The starting design is a 112-residue nanobody with no reliably modelled position on its target, an HTH hxlR-type domain-containing protein from Streptomyces. All structures here are computed, and every effect on binding is predicted from them rather than measured.

Target sequence: MTSKRAKDLNVCGVTAAIAVIDGKWKTSLLWLLESGPHRPAELRRRLPGLSEKVLTQALREMEADGLVHREVHDVLPLKTVYSLTSFGRELSEALAPLSDWGHRRLDRLAAS

Starting nanobody: EVQLVESGGGLVQAGGSLRLSCVASGITISKRAMAWYRQPPGNERDWVATIRRGITEYADSVKGRFTVSRDNAKNTLYLQMNSLEPEDTATYYCWDSKSQIWGQGTLVTVSS

Modelled complex:
Amino acid sequence: MTSKRAKDLNVCGVTAAIAVIDGKWKTSLLWLLESGPHRPAELRRRLPGLSEKVLTQALREMEADGLVHREVHDVLPLKTVYSLTSFGRELSEALAPLSDWGHRRLDRLAAS
Amino acid sequence: EVQLVESGGGLVQAGGSLRLSCVASGITISKRAMAWYRQPPGNERDWVATIRRGITEYADSVKGRFTVSRDNAKNTLYLQMNSLEPEDTATYYCWDSKSQIWGQGTLVTVSS
Repeated sequence: MTSKRAKDLNVCGVTAAIAVIDGKWKTSLLWLLESGPHRPAELRRRLPGLSEKVLTQALREMEADGLVHREVHDVLPLKTVYSLTSFGRELSEALAPLSDWGHRRLDRLAAS
Repeated sequence: EVQLVESGGGLVQAGGSLRLSCVASGITISKRAMAWYRQPPGNERDWVATIRRGITEYADSVKGRFTVSRDNAKNTLYLQMNSLEPEDTATYYCWDSKSQIWGQGTLVTVSS
């Protein structure tokens, strides 16, 4: 990535972070995977409305961004488990203050 | 170096209660994301409950019956299990998100 944005130091870090959580489901998946390793079926049960196709695509993108690790256990039946990488856990921790701010915003909206 | 040691399992009649403990060493458990999983005989390990940043979450099958908590002074994670059913029979494991270490497990058998 050798774009003009490499020259704008005041937006590079935040823009880079937002790029890896873009989309409807990735922040929710980070939240769930903070809870521990999950099989795809478990993730779908905890996120109603998330289709298998959308989940697979999101997890693949998160894997490509270095946020999750995919592990396959046993030959048959194959058991695929996803967990956060160290880097994914760092991002999840970095999002905690933002989540706190977001909850305060929701509280303000409910009180209005 | 990091160890999680579960205890408190045993045989209990349906409708009964047990409290599991997970004593941690090599880490300080405060503010960490930690979880309980269980593995029923002949089945896969399933998520049960998570505690992180003051928020607790539970699998649908245990909501209202199980409570996760921690005692920071004793560096111990607890799982209070009430209204036990035979389907709760499993080896219960403690898990720490940051170290990604599992405990050795403690067996809970619920007889009808």

Numbering runs sequentially along each chain, without an antibody scheme. Each round modifies the working design, the best so far, and is compared with it.

How does binding shift, if at all, with R53E, which reverses a charge in the binder's CDR2? It is predicted to shift downward. Neither version has a dependable pose, so contacts cannot explain why.

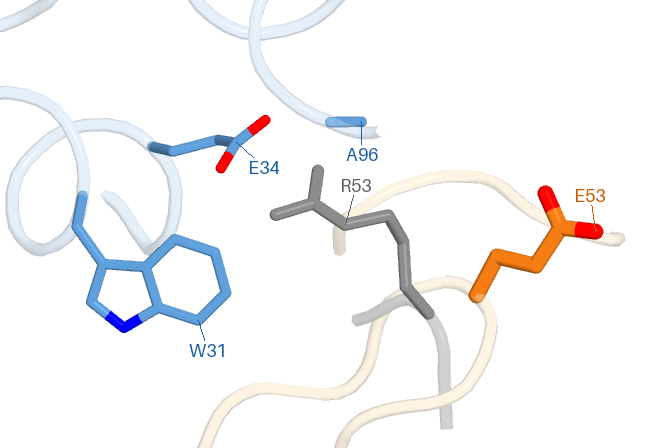
R53E is shown with the old side chain gray, the new one orange, and target Trp31, Glu34 and Ala96 blue. Each close-up shows one of several predicted models, with close polar atoms joined by dashes; the discussion ignores those that don't recur across predictions.

How does R52T, which shortens and neutralizes the neighboring CDR2 arginine, alter the interaction? The modelled interaction is diminished, and the nanobody's placement remains uncertain.

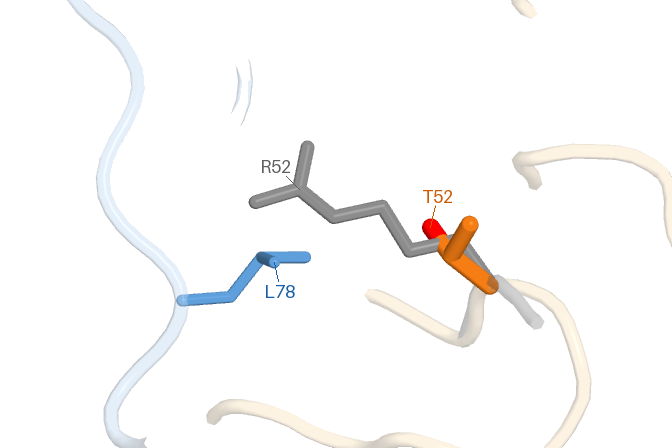
R52T appears with target Leu78, the old binder overlaid on the new pose.

Is binding preserved with E57L+S97Q, which removes a CDR2 acid and lengthens a polar CDR3 residue? No, predicted binding is reduced. There are no trustworthy contacts to interpret, and neither substitution can be blamed alone.

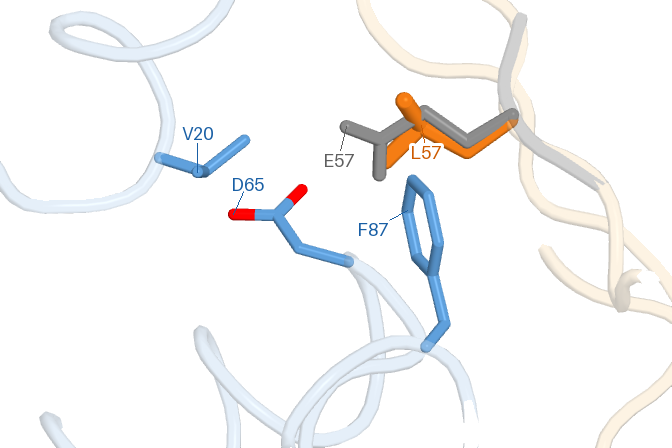
E57L appears with target Val20, Asp65 and Phe87, the old binder overlaid on the new pose.

Which way, if any, does binding move with A33Y+E57D, which adds a ring to CDR1 and shortens the CDR2 acid? It moves downward in the prediction, again without a settled pose.

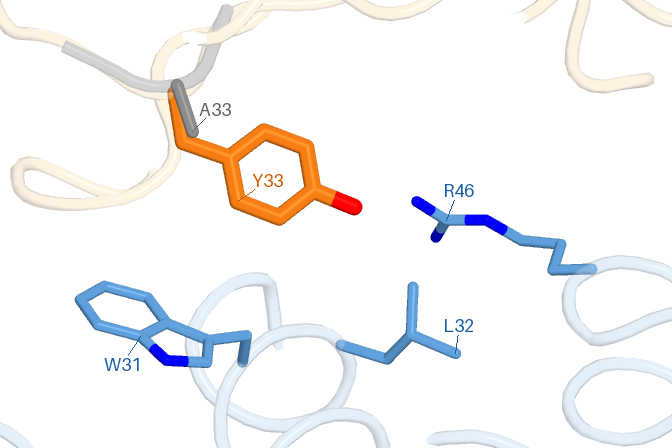
A33Y appears with target Trp31, Leu32 and Arg46, the old binder overlaid on the new pose.

What happens to the interaction with T50I+R52Y+K98R, which makes CDR2 more hydrophobic and exchanges basic residues in CDR3? The computed interaction weakens, with no reliable structure to suggest a cause.

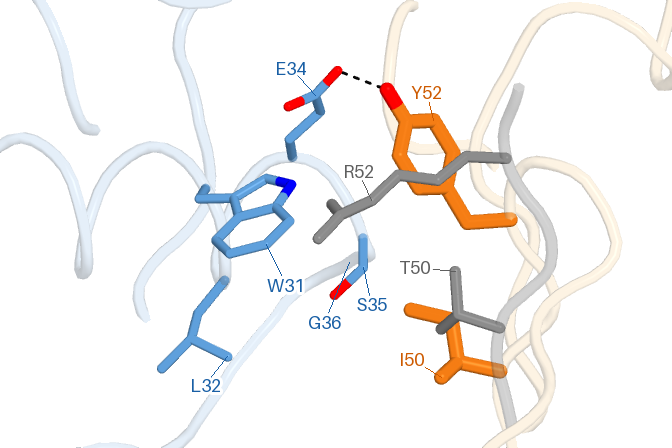
R52Y and T50I are drawn with target Trp31, Glu34 and Ser35.

Does binding hold up with R32Y+R52V+K98Q, which removes a positive charge from each CDR? No, it is expected to fall, and the pose is still unresolved.

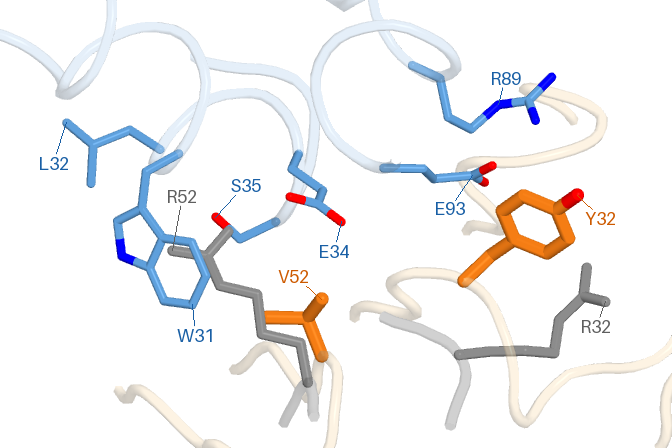
R52V and R32Y are drawn with target Trp31, Glu34, Arg89 and Glu93.

How does binding respond to R52Y+R53Q+S97Y, which replaces both CDR2 arginines and adds a ring to CDR3? Predicted binding declines, for reasons the uncertain pose cannot reveal. The starting sequence remains the working design.

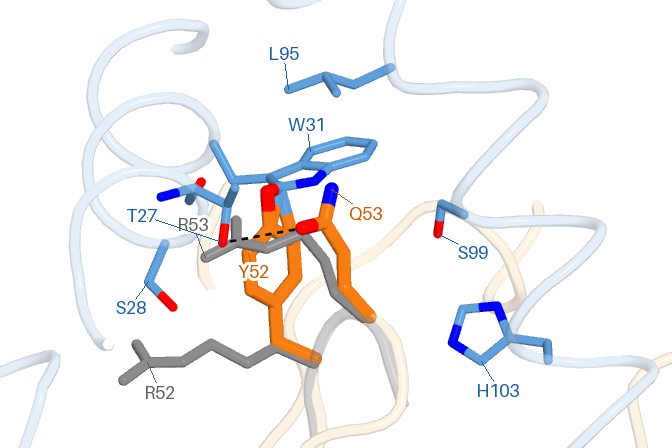
R52Y and R53Q appear with target Trp31, Leu95 and His103, the old binder overlaid on the new pose.

How does A33V, which enlarges a CDR1 alanine with no established contacts, alter the interaction? The predicted interaction is greatly enhanced. The nanobody now has a well-defined pose, with its Val33 resting against Glu34 in a target helix. A compact, branched side chain plausibly fills space that alanine leaves empty. The earlier tyrosine may be too bulky, although it comes paired with another substitution. A33V is carried forward.

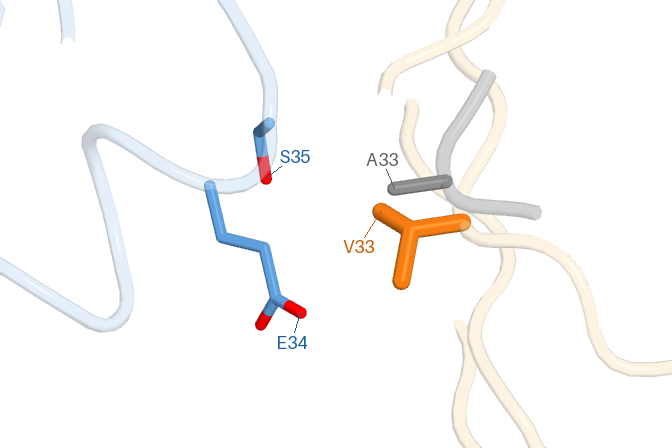
A33V is shown with target Glu34 and Ser35.

Binder Arg52 now lies against target Trp31, hydrogen-bonds to that residue's backbone and to Ser35, and forms a salt bridge with Glu34. Is binding preserved with R52N? No, predicted binding is sharply reduced, and the pose becomes uncertain. Asparagine is neutral and probably too short to replace these contacts. Arg52 stays.

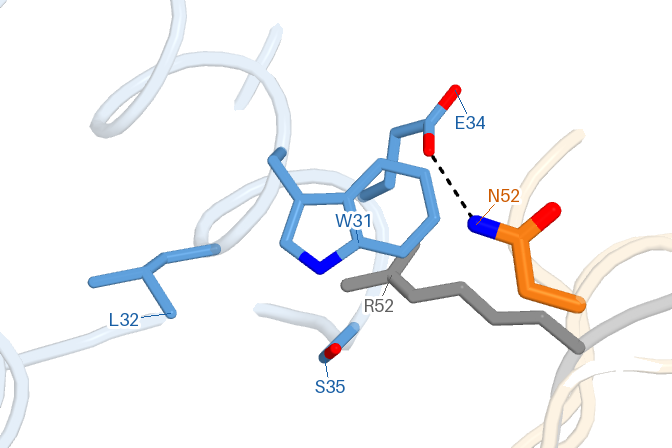
R52N is shown with target Trp31, Glu34 and Ser35.

Binder Arg53 only grazes target Glu34 and Ala96. How does binding shift, if at all, with R53L? It hardly shifts in the prediction. Leucine finds no consistent partner, which suggests that the arginine contributes little here. The working design is unchanged.

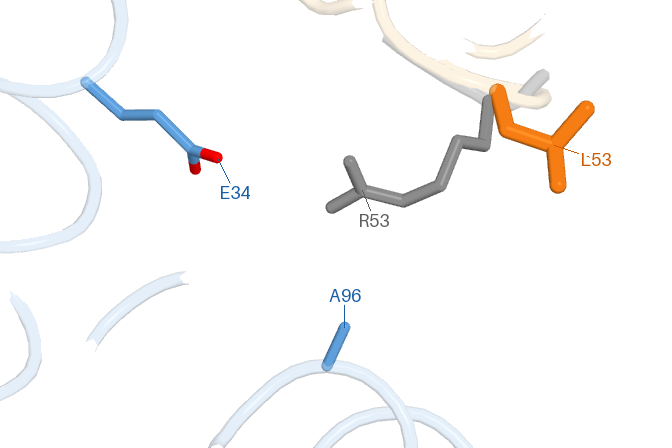
R53L is shown with target Glu34 and Ala96.

Binder Thr50 packs against and hydrogen-bonds to target Ser35. Binder Glu57 does the same with target Trp31 and also forms a salt bridge with Arg46. How does T50V+E57S alter the interaction? The modelled interaction is greatly diminished, and no dependable pose remains. Valine has threonine's shape without its hydroxyl, while serine lacks glutamate's reach and charge. Either loss could be responsible, and neither substitution is kept.

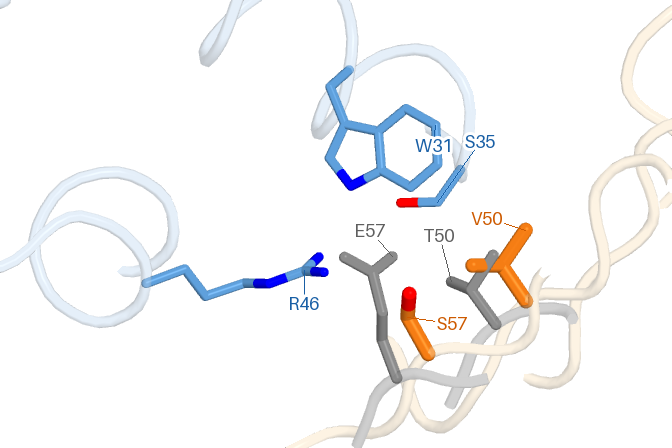
E57S and T50V are drawn with target Trp31, Ser35 and Arg46.

In CDR3, Ser97 hydrogen-bonds to the backbone of target Glu34, while Gln100 leans on and hydrogen-bonds to target Arg89. Is binding preserved with S97F+Q100T? It is predicted to be preserved and improved. Phe97 nestles against target Glu34, Leu84, Arg89 and Glu93, and Thr100 still meets Arg89. Binder Tyr37 gains contact with target Ser35 and a hydrogen bond to the Gly36 backbone, though binder Arg52 loses its bond to Ser35. Broader packing may outweigh the lost hydrogen bonds, but the credit cannot be divided. Both substitutions enter the working design.

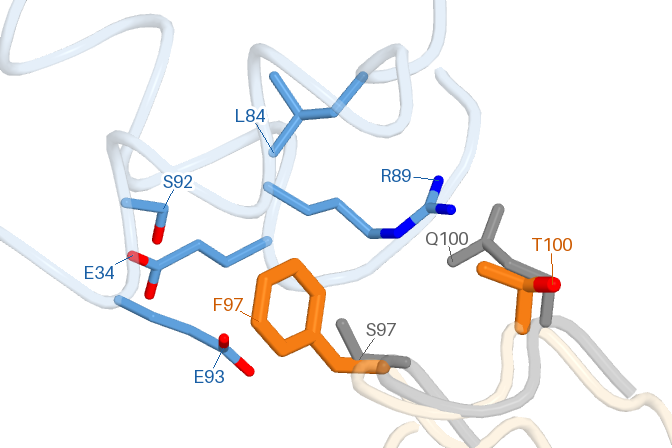
S97F and Q100T are drawn with target Glu34, Leu84, Arg89 and Glu93.

Binder Arg52 still holds target Trp31 and Glu34 but sits near the like charge of target Arg46. Binder Trp95 covers target Glu34, Ser35 and Gly36, and Phe97 packs as just described. Which way, if any, does binding move with R52K+W95Y+F97S? It is predicted to move upward.

Lys52 keeps the Trp31 and Glu34 contacts without the close approach to Arg46. Tyr95 lies over target Ser35, Gly36 and Pro37, and the restored Ser97 regains its backbone hydrogen bond. Binder Arg53 gains a salt bridge with target Glu34 and packing against Ala96, while binder Tyr37 gives up its Ser35 contacts and its bond to Gly36. Reduced repulsion and a better fit over the target loop are both plausible, though neither is isolated. All three substitutions are carried forward.

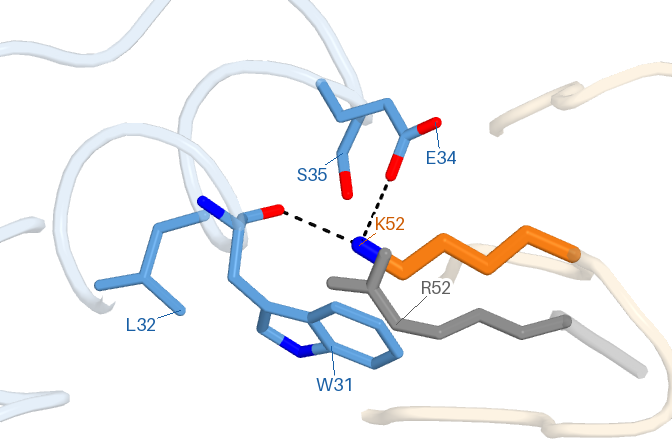
R52K is shown with target Trp31, Glu34 and Ser35.

Binder Val33 rests on target Glu34, binder Tyr95 covers target Ser35 through Pro37, and binder Lys98 just brushes target Arg89 and Glu93. What does V33N+Y95T+K98D do to the interaction? The computed interaction is much weaker, and the pose is no longer clear. Losing the nonpolar valine and the aromatic ring probably costs packing, though the charge reversal could also contribute. None is adopted.

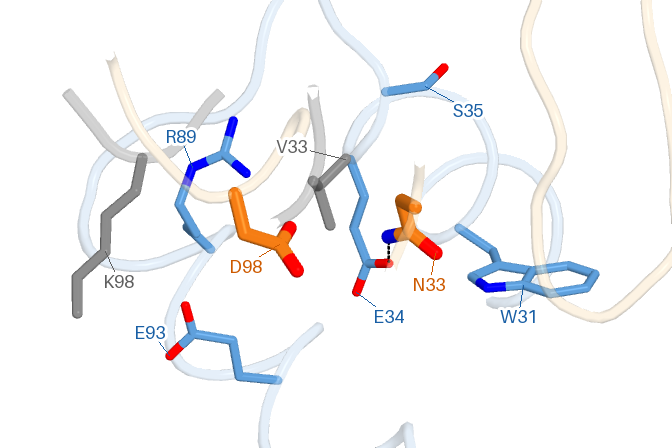
K98D and V33N are drawn with target Glu34, Arg89 and Glu93.

Binder Lys52 engages target Trp31 and Glu34, Tyr95 lies over the target loop, and binder Thr100 now makes only faint contact with target Arg89. Does binding hold up with K52V+Y95W+T100L? No, it is expected to drop steeply, leaving no reliable pose. Since tryptophan at 95 is compatible with earlier well-defined poses, the lost lysine salt bridge is a likelier cause, though the effects are not separated. The working design stands.

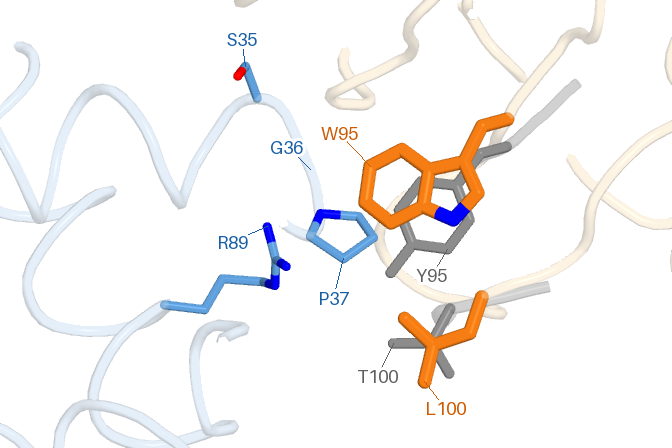
Y95W and T100L are drawn with target Ser35, Gly36, Pro37 and Arg89.

Binder Val33 touches target Glu34, binder Arg53 pairs with that acid and meets target Ala96, and binder Ile55 leans on target Trp31. How does binding shift, if at all, with V33I+R53K+I55T? Predicted binding stays about level. Ile33 and Thr55 keep their predecessors' packing partners, while Lys53 makes no lasting contact. These positions seem to allow some variation, unless gains and losses cancel. The substitutions are not carried forward.

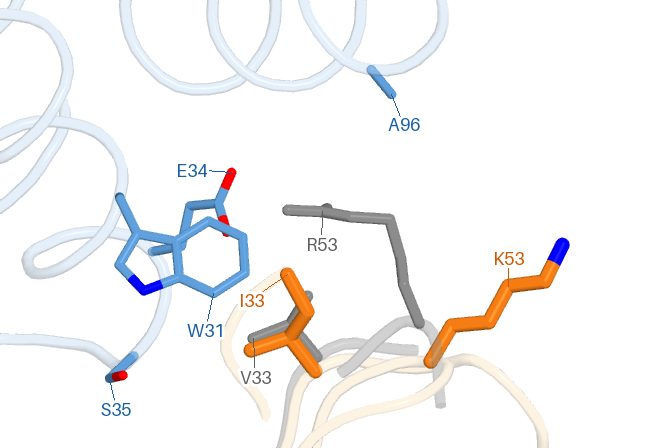
V33I and R53K are drawn with target Trp31, Glu34 and Ala96.

The binder's Ala35, in CDR1, lightly touches the target's Ser35. How does A35W alter the interaction? The modelled interaction is greatly diminished, and the nanobody loses its defined placement. Tryptophan's large ring system probably cannot fit where the two surfaces come so close. Alanine stays.

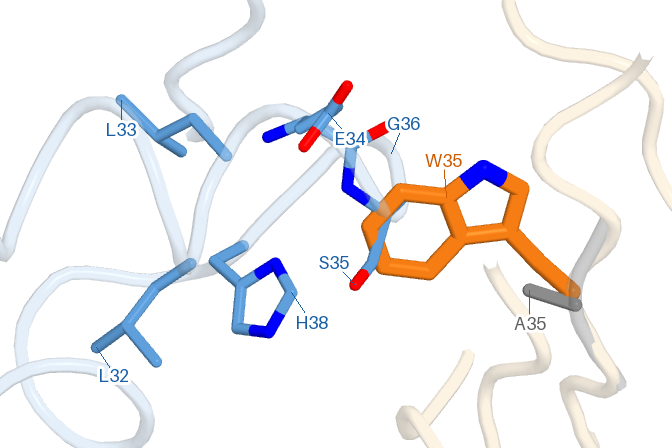
A35W appears with target Glu34, Ser35, Gly36 and His38, the variant overlaid on the earlier design's pose.

The best design overall comes from round 13 and differs from the start by A33V+R52K+W95Y+Q100T. Its interface is confidently modelled, and its predicted binding is far better than that of the starting nanobody.

Final sequence: EVQLVESGGGLVQAGGSLRLSCVASGITISKRVMAWYRQPPGNERDWVATIKRGITEYADSVKGRFTVSRDNAKNTLYLQMNSLEPEDTATYYCYDSKSTIWGQGTLVTVSS

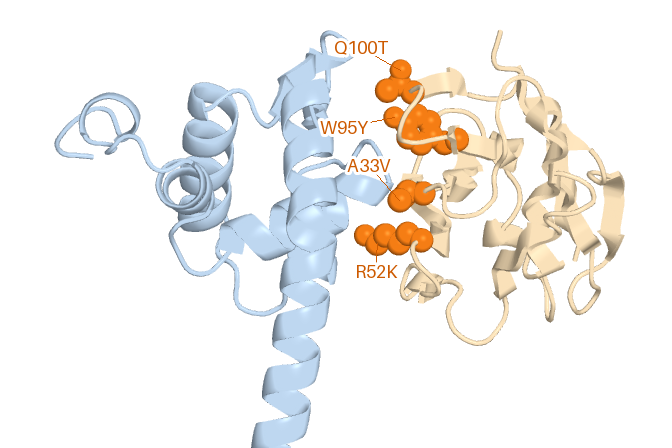
The final complex shows the target in pale blue and the binder in pale orange, with side chains that differ from the start as orange spheres.

The predictions favor a binder that grips the target's helical Trp31, Glu34 and Ser35 and covers the adjoining loop. The clearest preference is for a compact, branched, nonpolar residue at binder position 33, against target Glu34. Position 52 appears to need a long, positive side chain that reaches both that acid and the Trp31 backbone. The favored designs also keep a hydroxyl at 50 for target Ser35, a glutamate at 57 for target Trp31 and Arg46, and an aromatic ring at 95 over target Ser35 and Gly36, although these positions are varied only in combinations.

The framework, untested by substitution, extends the modelled interface. Binder Tyr37 and Trp102 meet target Pro37, binder Trp47 lies against target His38 and Arg46, and binder Asp46 forms a salt bridge with target Arg39.

Binder position 53 is more forgiving, and 97 can offer either a serine hydrogen bond or phenylalanine packing. The predictions argue against bulk at binder position 35, a neutral residue at 52, and stripping the polar contacts from 50 and 57 together.